The nanobody in these designs covered a patch of coenzyme PQQ synthesis protein D (PqqD) from Streptosporangiaceae where a strand and a short loop met neighbouring helices. This surface mixed hydrophobic side chains with polar and acidic ones. All structures and outcomes here were computed, and none came from a binding experiment.

Target: MSYVRHPQVLWDDVDGQLVLCHTETAQYYELNPMGEKLWRACDGIDLEAMTRLLAETHPEVDLASLAGDVRSYVATLLEENLLCLREG

Starting nanobody: QVQLVESGGGLVQVGGSLRLSCVVSGSIFSGNSMGWYRQAPGKRREMVADIDPYGDPDYAGSVKGRFTISRDNAKKTSYLQMNNVKPEDTGVYYCRLNFVKFYWGQGTQVTVSS

Predicted complex (target, then binder):
Amino acid sequence: MSYVRHPQVLWDDVDGQLVLCHTETAQYYELNPMGEKLWRACDGIDLEAMTRLLAETHPEVDLASLAGDVRSYVATLLEENLLCLREG
Amino acid sequence: QVQLVESGGGLVQVGGSLRLSCVVSGSIFSGNSMGWYRQAPGKRREMVADIDPYGDPDYAGSVKGRFTISRDNAKKTSYLQMNNVKPEDTGVYYCRLNFVKFYWGQGTQVTVSS
């Protein structure tokens, strides 16, 4: 299973903060640094690869916790219709 | 649903200490930034402290050196230790979860008396 950014979501840096705008709902979202890193990688990436991406910059956090955070991040973005699931 | 519940507010004397807690339920914690904001009557809500998911804190200048933010990811809890409190610290303190979107608690009153 891999995930891609929803095509109707625009995003740009605003004052050093990544801001998303869902053009269908007119909702705006501000991502923290972790969320930004994962968002930029959501171009056909799976959960394991997202977890490894966070582990590279957060070696002090155990892998199980990072995997849990990734699952929660993806679940939230799916709920907000910001990501699309792409089944291979 | 994500819920944030603050506790630990109350009456505290000038120069005293108070510890606020914020428990997150209904969703994730360890991948989120947590923050504490406060609002005095007639003033805008202002940032007090923020701690990112990996434990790096940031503070408003007015509280630096007196307040400490921390988090316990196993308990899904953020703490604000308030030391050497001043009358200007009086207000309603709100917990904020910053992930994809902002979640707010209902607030806990802190009143600093002389």

Residues are numbered sequentially along each chain, without an antibody numbering scheme. Mutations were always in the binder, and each design was built on and compared with the best design so far.

## Design 1: position 99

Isoleucine went in place of CDR3's Phe99, which had rested against the target's Ser72, Tyr73 and Thr76. The design was predicted to bind more weakly and was dropped. It had no reliable pose, so the cause remained uncertain.

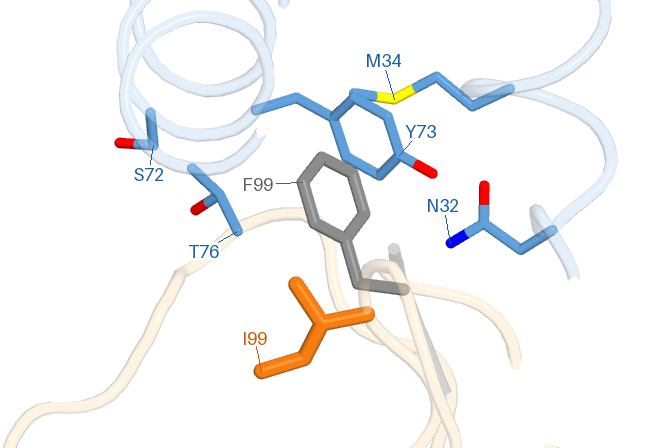
Isoleucine in place of Phe99 near the target's Ser72, Tyr73 and Thr76, with the old side chain gray, the new one orange and target residues blue. These views use one predicted model apiece and draw its polar contacts as dashes; only those that persist from model to model count as bonds in the text.

## Design 2: position 30

CDR1's Ser30 hydrogen-bonded to the target's Asp69. Leucine in its place left predicted affinity about unchanged and was not kept. The binder shifted, and leucine met the target's Met34 and Val61, perhaps offsetting contacts lost elsewhere.

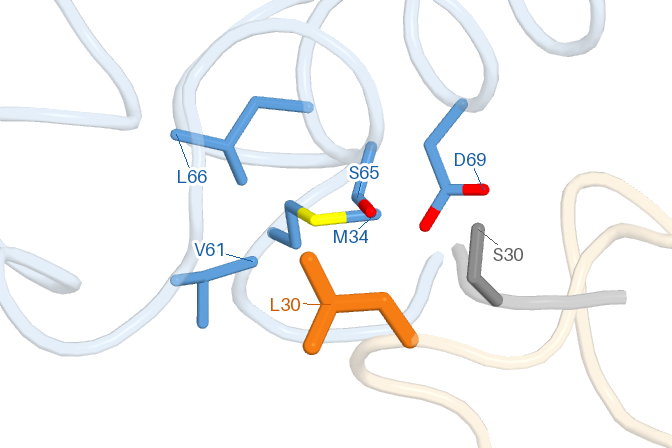
Leucine in place of Ser30, with the target's Met34, Val61 and Asp69.

## Design 3: position 54

Phenylalanine was tried in place of CDR2's Tyr54, which lay against the target's His58 and Val61. This design was predicted to bind far more tightly and became the best so far. The ring now touched the target's Pro33, Met34 and His58, while the binder's Asp52 and Pro53 gained contacts. Without a hydroxyl needing a polar partner, the ring probably settled more easily into this hydrophobic patch.

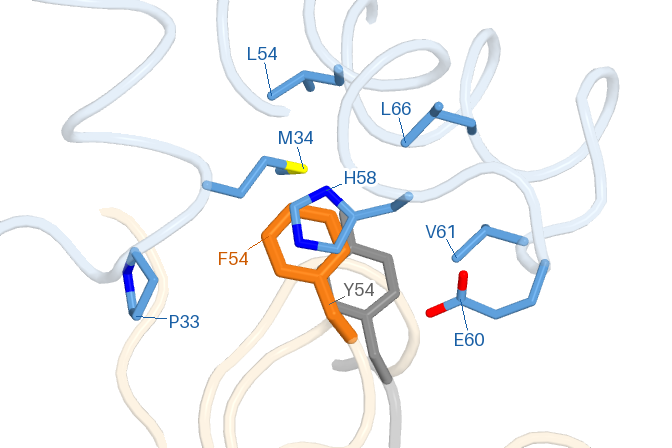
Phenylalanine in place of Tyr54, with the target's Pro33, Met34, His58 and Val61.

## Design 4: position 30

Arginine in place of Ser30, the hydrogen-bond partner of the target's Asp69, was expected to reduce affinity and was discarded. It bonded to the target's Ser65 and lay against Asp69 without forming a salt bridge. The binder's Asn98 also lost a hydrogen bond, which may have contributed.

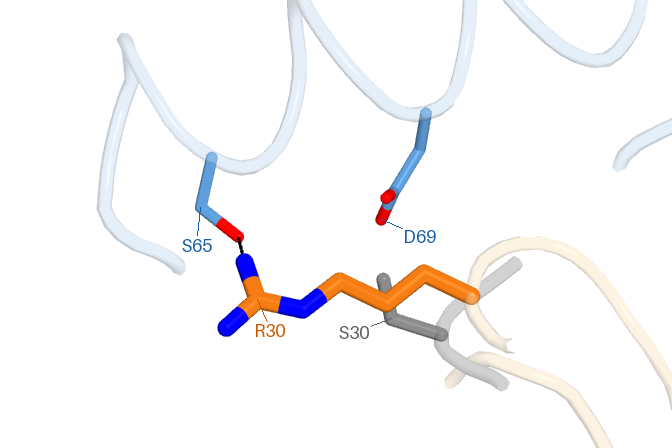
Arginine in place of Ser30, beside the target's Ser65 and Asp69.

## Design 5: positions 30, 52 and 100

This design had asparagine in place of Ser30 and serine in place of both Asp52 and Val100. On the target, Ser30 had bonded to Asp69, Asp52 had touched Pro33, and Val100 had nestled among Tyr29, Tyr73, Thr76 and Leu77. Predicted binding was far worse, with no dependable pose, and the design was dropped. A polar serine in valine's hydrophobic site was a plausible cause, though not isolated.

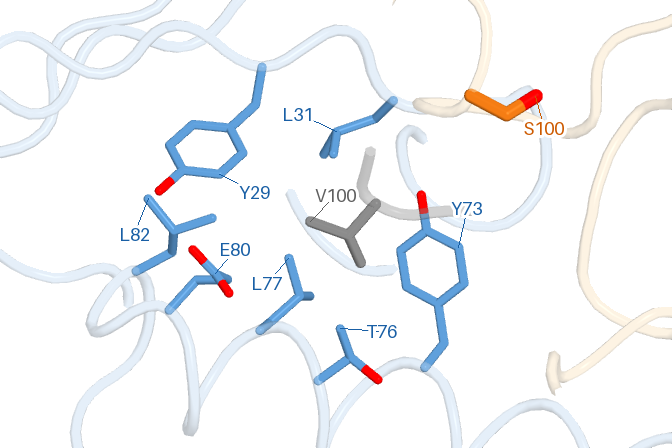
Serine in place of Val100, overlaid on the earlier pose among the target's Tyr29, Leu31, Tyr73 and Leu77.

## Design 6: position 54

Glutamate went in place of Phe54, whose ring contacted the target's Pro33, Met34 and His58. The mutation was expected to reduce affinity sharply and was rejected. No trustworthy pose emerged, but a charge would probably be costly to bury there.

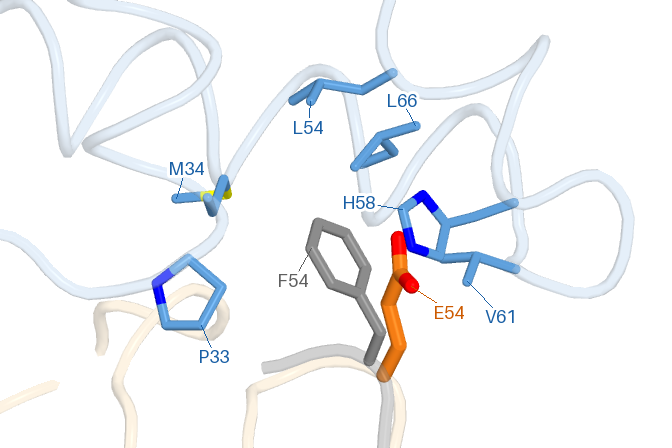
Glutamate in place of Phe54, overlaid on the earlier pose near the target's Pro33, Met34 and His58.

## Design 7: positions 33, 54 and 102

The mutations were threonine in place of Ser33, tyrosine in place of Phe54 and tryptophan in place of Phe102. Ser33 had grazed the target's Asn32 and Pro33, Phe54 had occupied the Met34 patch, and Phe102 had leaned on Glu30. The design was predicted to bind far worse and was set aside. Positions 33 and 102 kept their contacts, but tyrosine left the target's Pro33 and Met34 and bonded to Asp69. Given design 3, the hydroxyl was the likeliest cause.

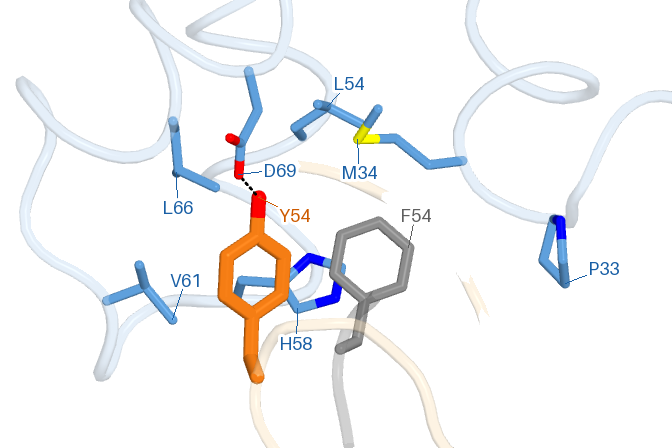
Tyrosine in place of Phe54, with the target's Pro33, Met34, His58 and Asp69.

## Design 8: positions 28, 31 and 102

Leucine went in place of Ile28, aspartate in place of Gly31 and tyrosine in place of Phe102. The old residues had, respectively, brushed the target's Ser72, bonded through the backbone to Asn32 and touched Glu30. Predicted binding was much weaker, and none was kept. In a shifted pose, the aspartate bonded to the target's His58 and the tyrosine to Glu30, but the binder's Ser30, Asp52 and Pro53 lost contacts. Adding a side chain at the glycine may have displaced the loop.

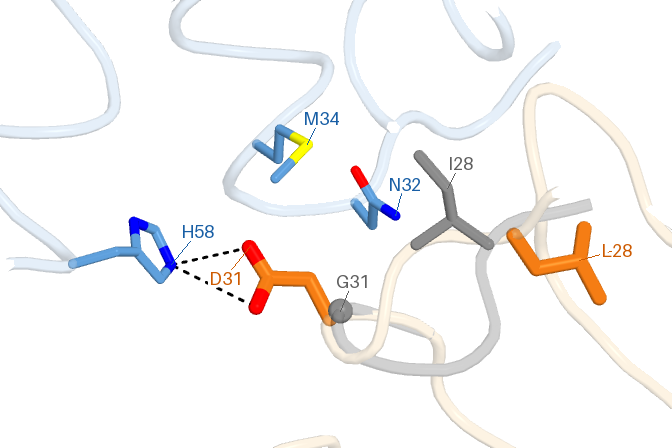
Aspartate in place of Gly31 and leucine in place of Ile28, with the target's Asn32, Met34 and His58 and the old binder overlaid on the new pose.

## Design 9: positions 31, 33 and 52

Proline in place of Gly31 came with asparagine in place of Ser33 and arginine in place of Asp52. All the old residues had lain at the target's Asn32 or Pro33. The combination was expected to reduce affinity greatly and was abandoned. Proline kept the backbone bond, but the other new residues found no stable partner. The binder moved and its Asn98 lost its bonds to the target's Asn32, possibly explaining the decline.

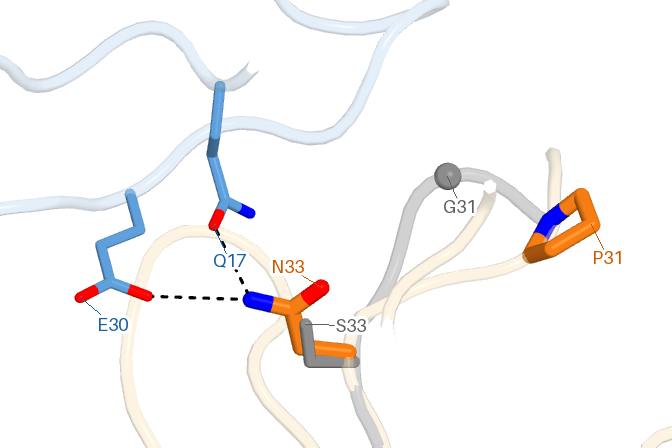
Proline in place of Gly31 and asparagine in place of Ser33, with the target's Gln17 and Glu30 and the old binder overlaid on the new pose.

## Design 10: position 52

Asp52 touched the target's Pro33. With isoleucine in its place, the binder was predicted to bind far more weakly, so aspartate stayed. Isoleucine made no lasting target contact, and the binder's Phe54, Asn98 and Val100 each lost interactions. Aspartate may therefore have helped position the loops.

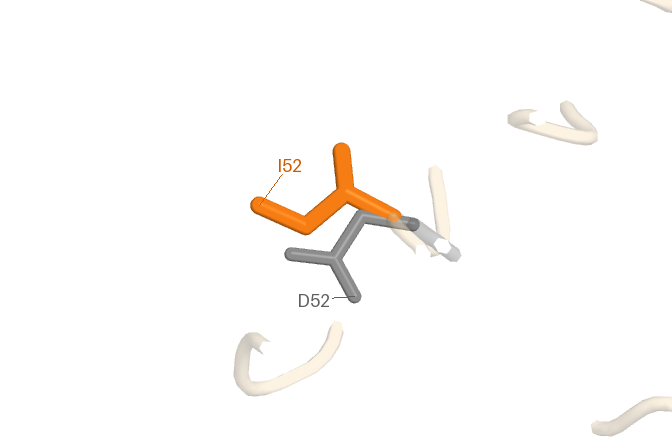
Isoleucine in place of Asp52, with the old binder overlaid on the new pose and no target residue near enough to draw.

## Design 11: positions 30, 98 and 99

This design put arginine in place of Ser30, tryptophan in place of Asn98 and histidine in place of Phe99. On the target, Ser30 had bonded to Asp69, Asn98 had bonded to Glu30 and Asn32, and Phe99 had covered Ser72, Tyr73 and Thr76. It was predicted to bind better and became the best design so far.

Arginine now formed a salt bridge with the target's Asp69, and tryptophan spread over Gln17, Leu31, Asn32 and Pro33. The binder's His99 and Val100 paired backbone to backbone with the target's Asn32 and Glu30. These gains apparently outweighed losses, including the salt bridge from the binder's Lys101 to Glu80. No mutation could be credited individually, and arginine alone had been unfavorable.

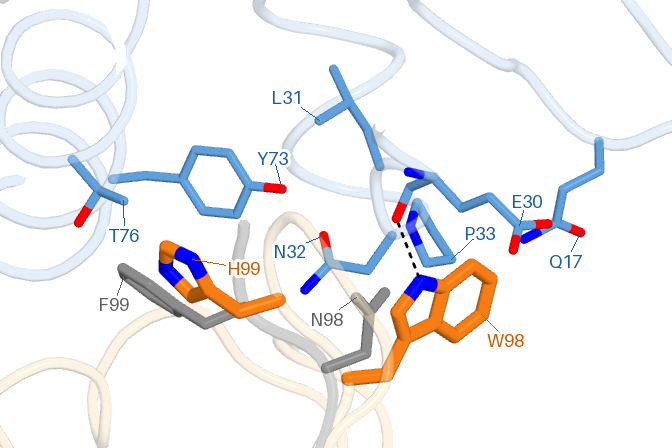
Tryptophan in place of Asn98 and histidine in place of Phe99, with the target's Gln17, Glu30, Asn32 and Tyr73.

## Design 12: positions 27, 28 and 100

Aspartate went in place of Ser27, arginine in place of Ile28 and proline in place of Val100. The first two positions had skimmed the target's Ser72 and Thr76, while Val100 sat in its hydrophobic site and bonded to Glu30's backbone. Predicted binding was far worse, no convincing pose was found, and the design was dropped. Proline lacks a backbone NH and may have broken that pairing, although its effect was not isolated.

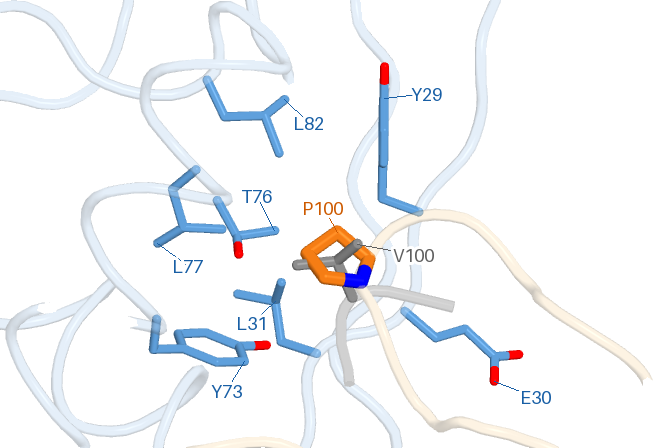
Proline in place of Val100, with the target's Tyr29, Glu30, Leu31 and Tyr73.

## Design 13: positions 32, 33 and 101

The binder received serine in place of its Asn32, asparagine in place of Ser33 and arginine in place of Lys101. The first two had barely reached the target's Asn32, while Lys101 bonded to Gln27 and lay on Tyr29. Together the mutations were expected to enhance affinity, giving a new best design so far. Arginine kept lysine's contacts, and the new asparagine hydrogen-bonded to the target's Asn32. That bond may have helped, though the same mutation made no stable contact in design 9.

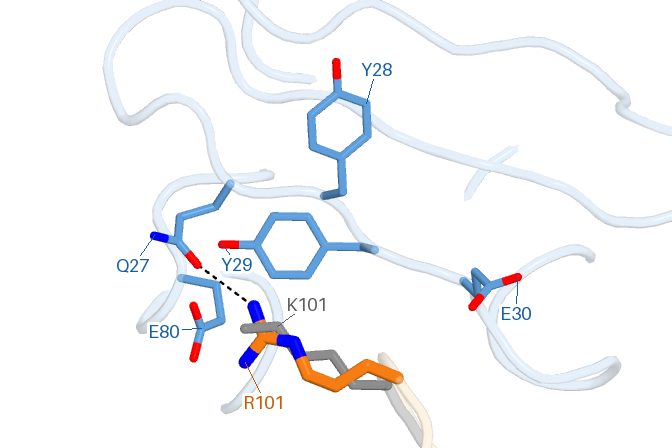
Arginine in place of Lys101, with the target's Gln27, Tyr29 and Glu80.

## Design 14: positions 28, 32 and 102

Valine was tried in place of Ile28, proline in place of Ser32 and isoleucine in place of Phe102. The old residues had touched the target's Thr76, Asn32 (faintly) and Glu30, respectively. The design was predicted to bind more weakly and was not kept. The smaller side chains at 28 and 102 scarcely reached their partners, suggesting lost packing.

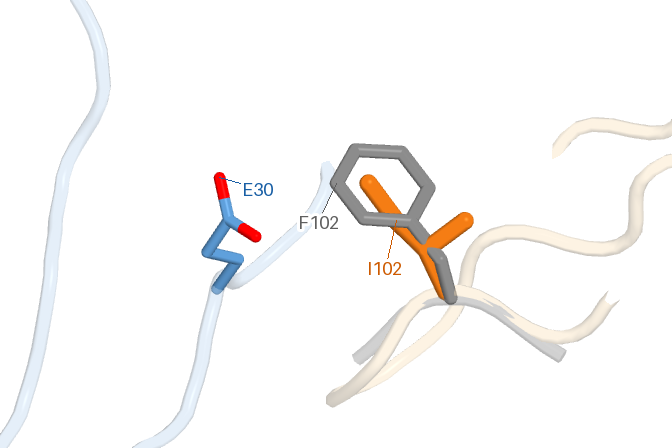
Isoleucine in place of Phe102, beside the target's Glu30.

## Design 15: positions 57, 100 and 102

Threonine went in place of Pro57, isoleucine in place of Val100 and tyrosine in place of Phe102. Pro57 had no regular target partner, Val100 filled the site by the target's Tyr29 and Tyr73, and Phe102 touched Glu30. Predicted affinity hardly moved, so the best design so far stood. Isoleucine additionally reached the target's Glu80 and tyrosine bonded to Gln17, without evident benefit.

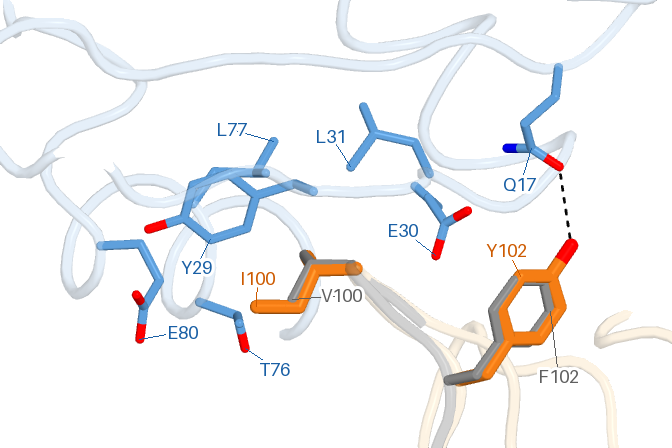
Isoleucine in place of Val100 and tyrosine in place of Phe102, with the target's Gln17, Tyr29, Glu30 and Glu80.

## Design 16: position 27

Asparagine in place of Ser27, which just grazed the target's Glu79, was predicted to bind about as well and was not adopted. It only brushed the target's Ser72, as expected of a peripheral position.

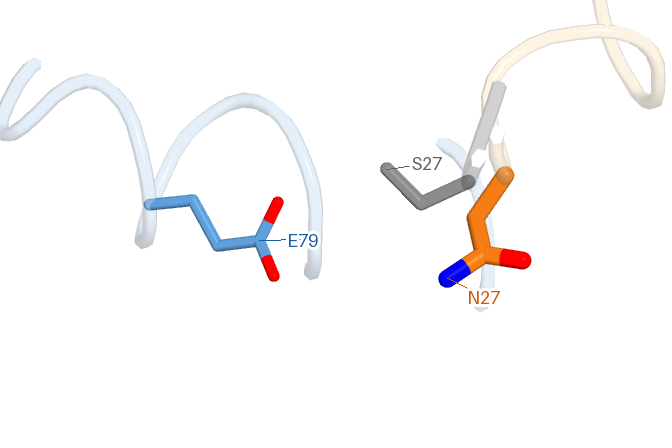
Asparagine in place of Ser27, near the target's Glu79.

## Design 17: position 99

Isoleucine went in place of His99, which touched the target's Tyr73 and Thr76 and bonded through its backbone to Asn32 and Tyr73. Predicted binding was essentially the same, and histidine stayed. Isoleucine preserved all these contacts. Unlike in design 1, backbone bonds anchored this position, perhaps making its side chain less important.

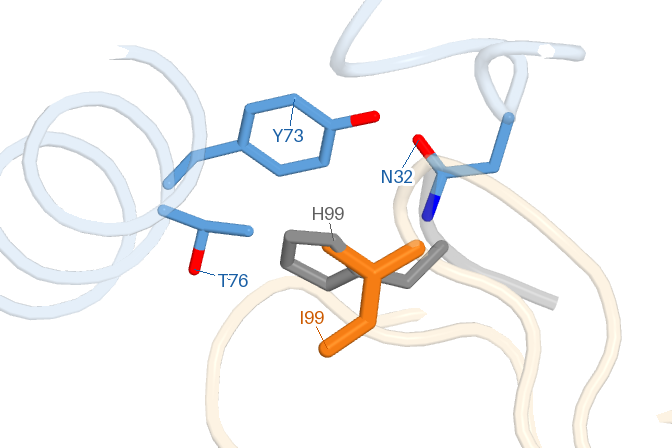
Isoleucine in place of His99, with the target's Asn32, Tyr73 and Thr76.

## The resulting design

Design 13 was the best overall, with a confidently modelled interface, and was predicted to bind far more tightly than the starting nanobody. It carried Arg30, Ser32, Asn33, Phe54, Trp98, His99 and Arg101.

Final nanobody: QVQLVESGGGLVQVGGSLRLSCVVSGSIFRGSNMGWYRQAPGKRREMVADIDPFGDPDYAGSVKGRFTISRDNAKKTSYLQMNNVKPEDTGVYYCRLWHVRFYWGQGTQVTVSS

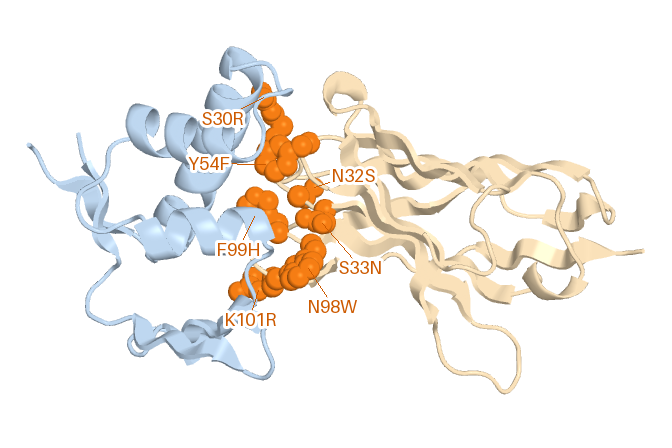
The final complex, with the target pale blue, the binder pale orange and side chains differing from the start as orange spheres.

## What the predictions favored

The clearest preference was for phenylalanine at binder position 54, against the target's Met34, His58, Val61 and Leu66. In CDR3, the predictions favored backbone pairing with the target's Glu30 and Asn32, with valine or isoleucine at 100 and an aromatic ring at 102. Tryptophan at 98 and arginine at 30, facing the target's Asp69, were favored as part of a combination, as were asparagine at 33 and arginine at 101. In that setting, position 99 accepted histidine or isoleucine.

The predictions argued against a hydroxyl or negative charge at 54 and isoleucine in place of Asp52. Less certainly, since these came with other mutations, they disfavored replacing Gly31 or putting serine or proline at 100.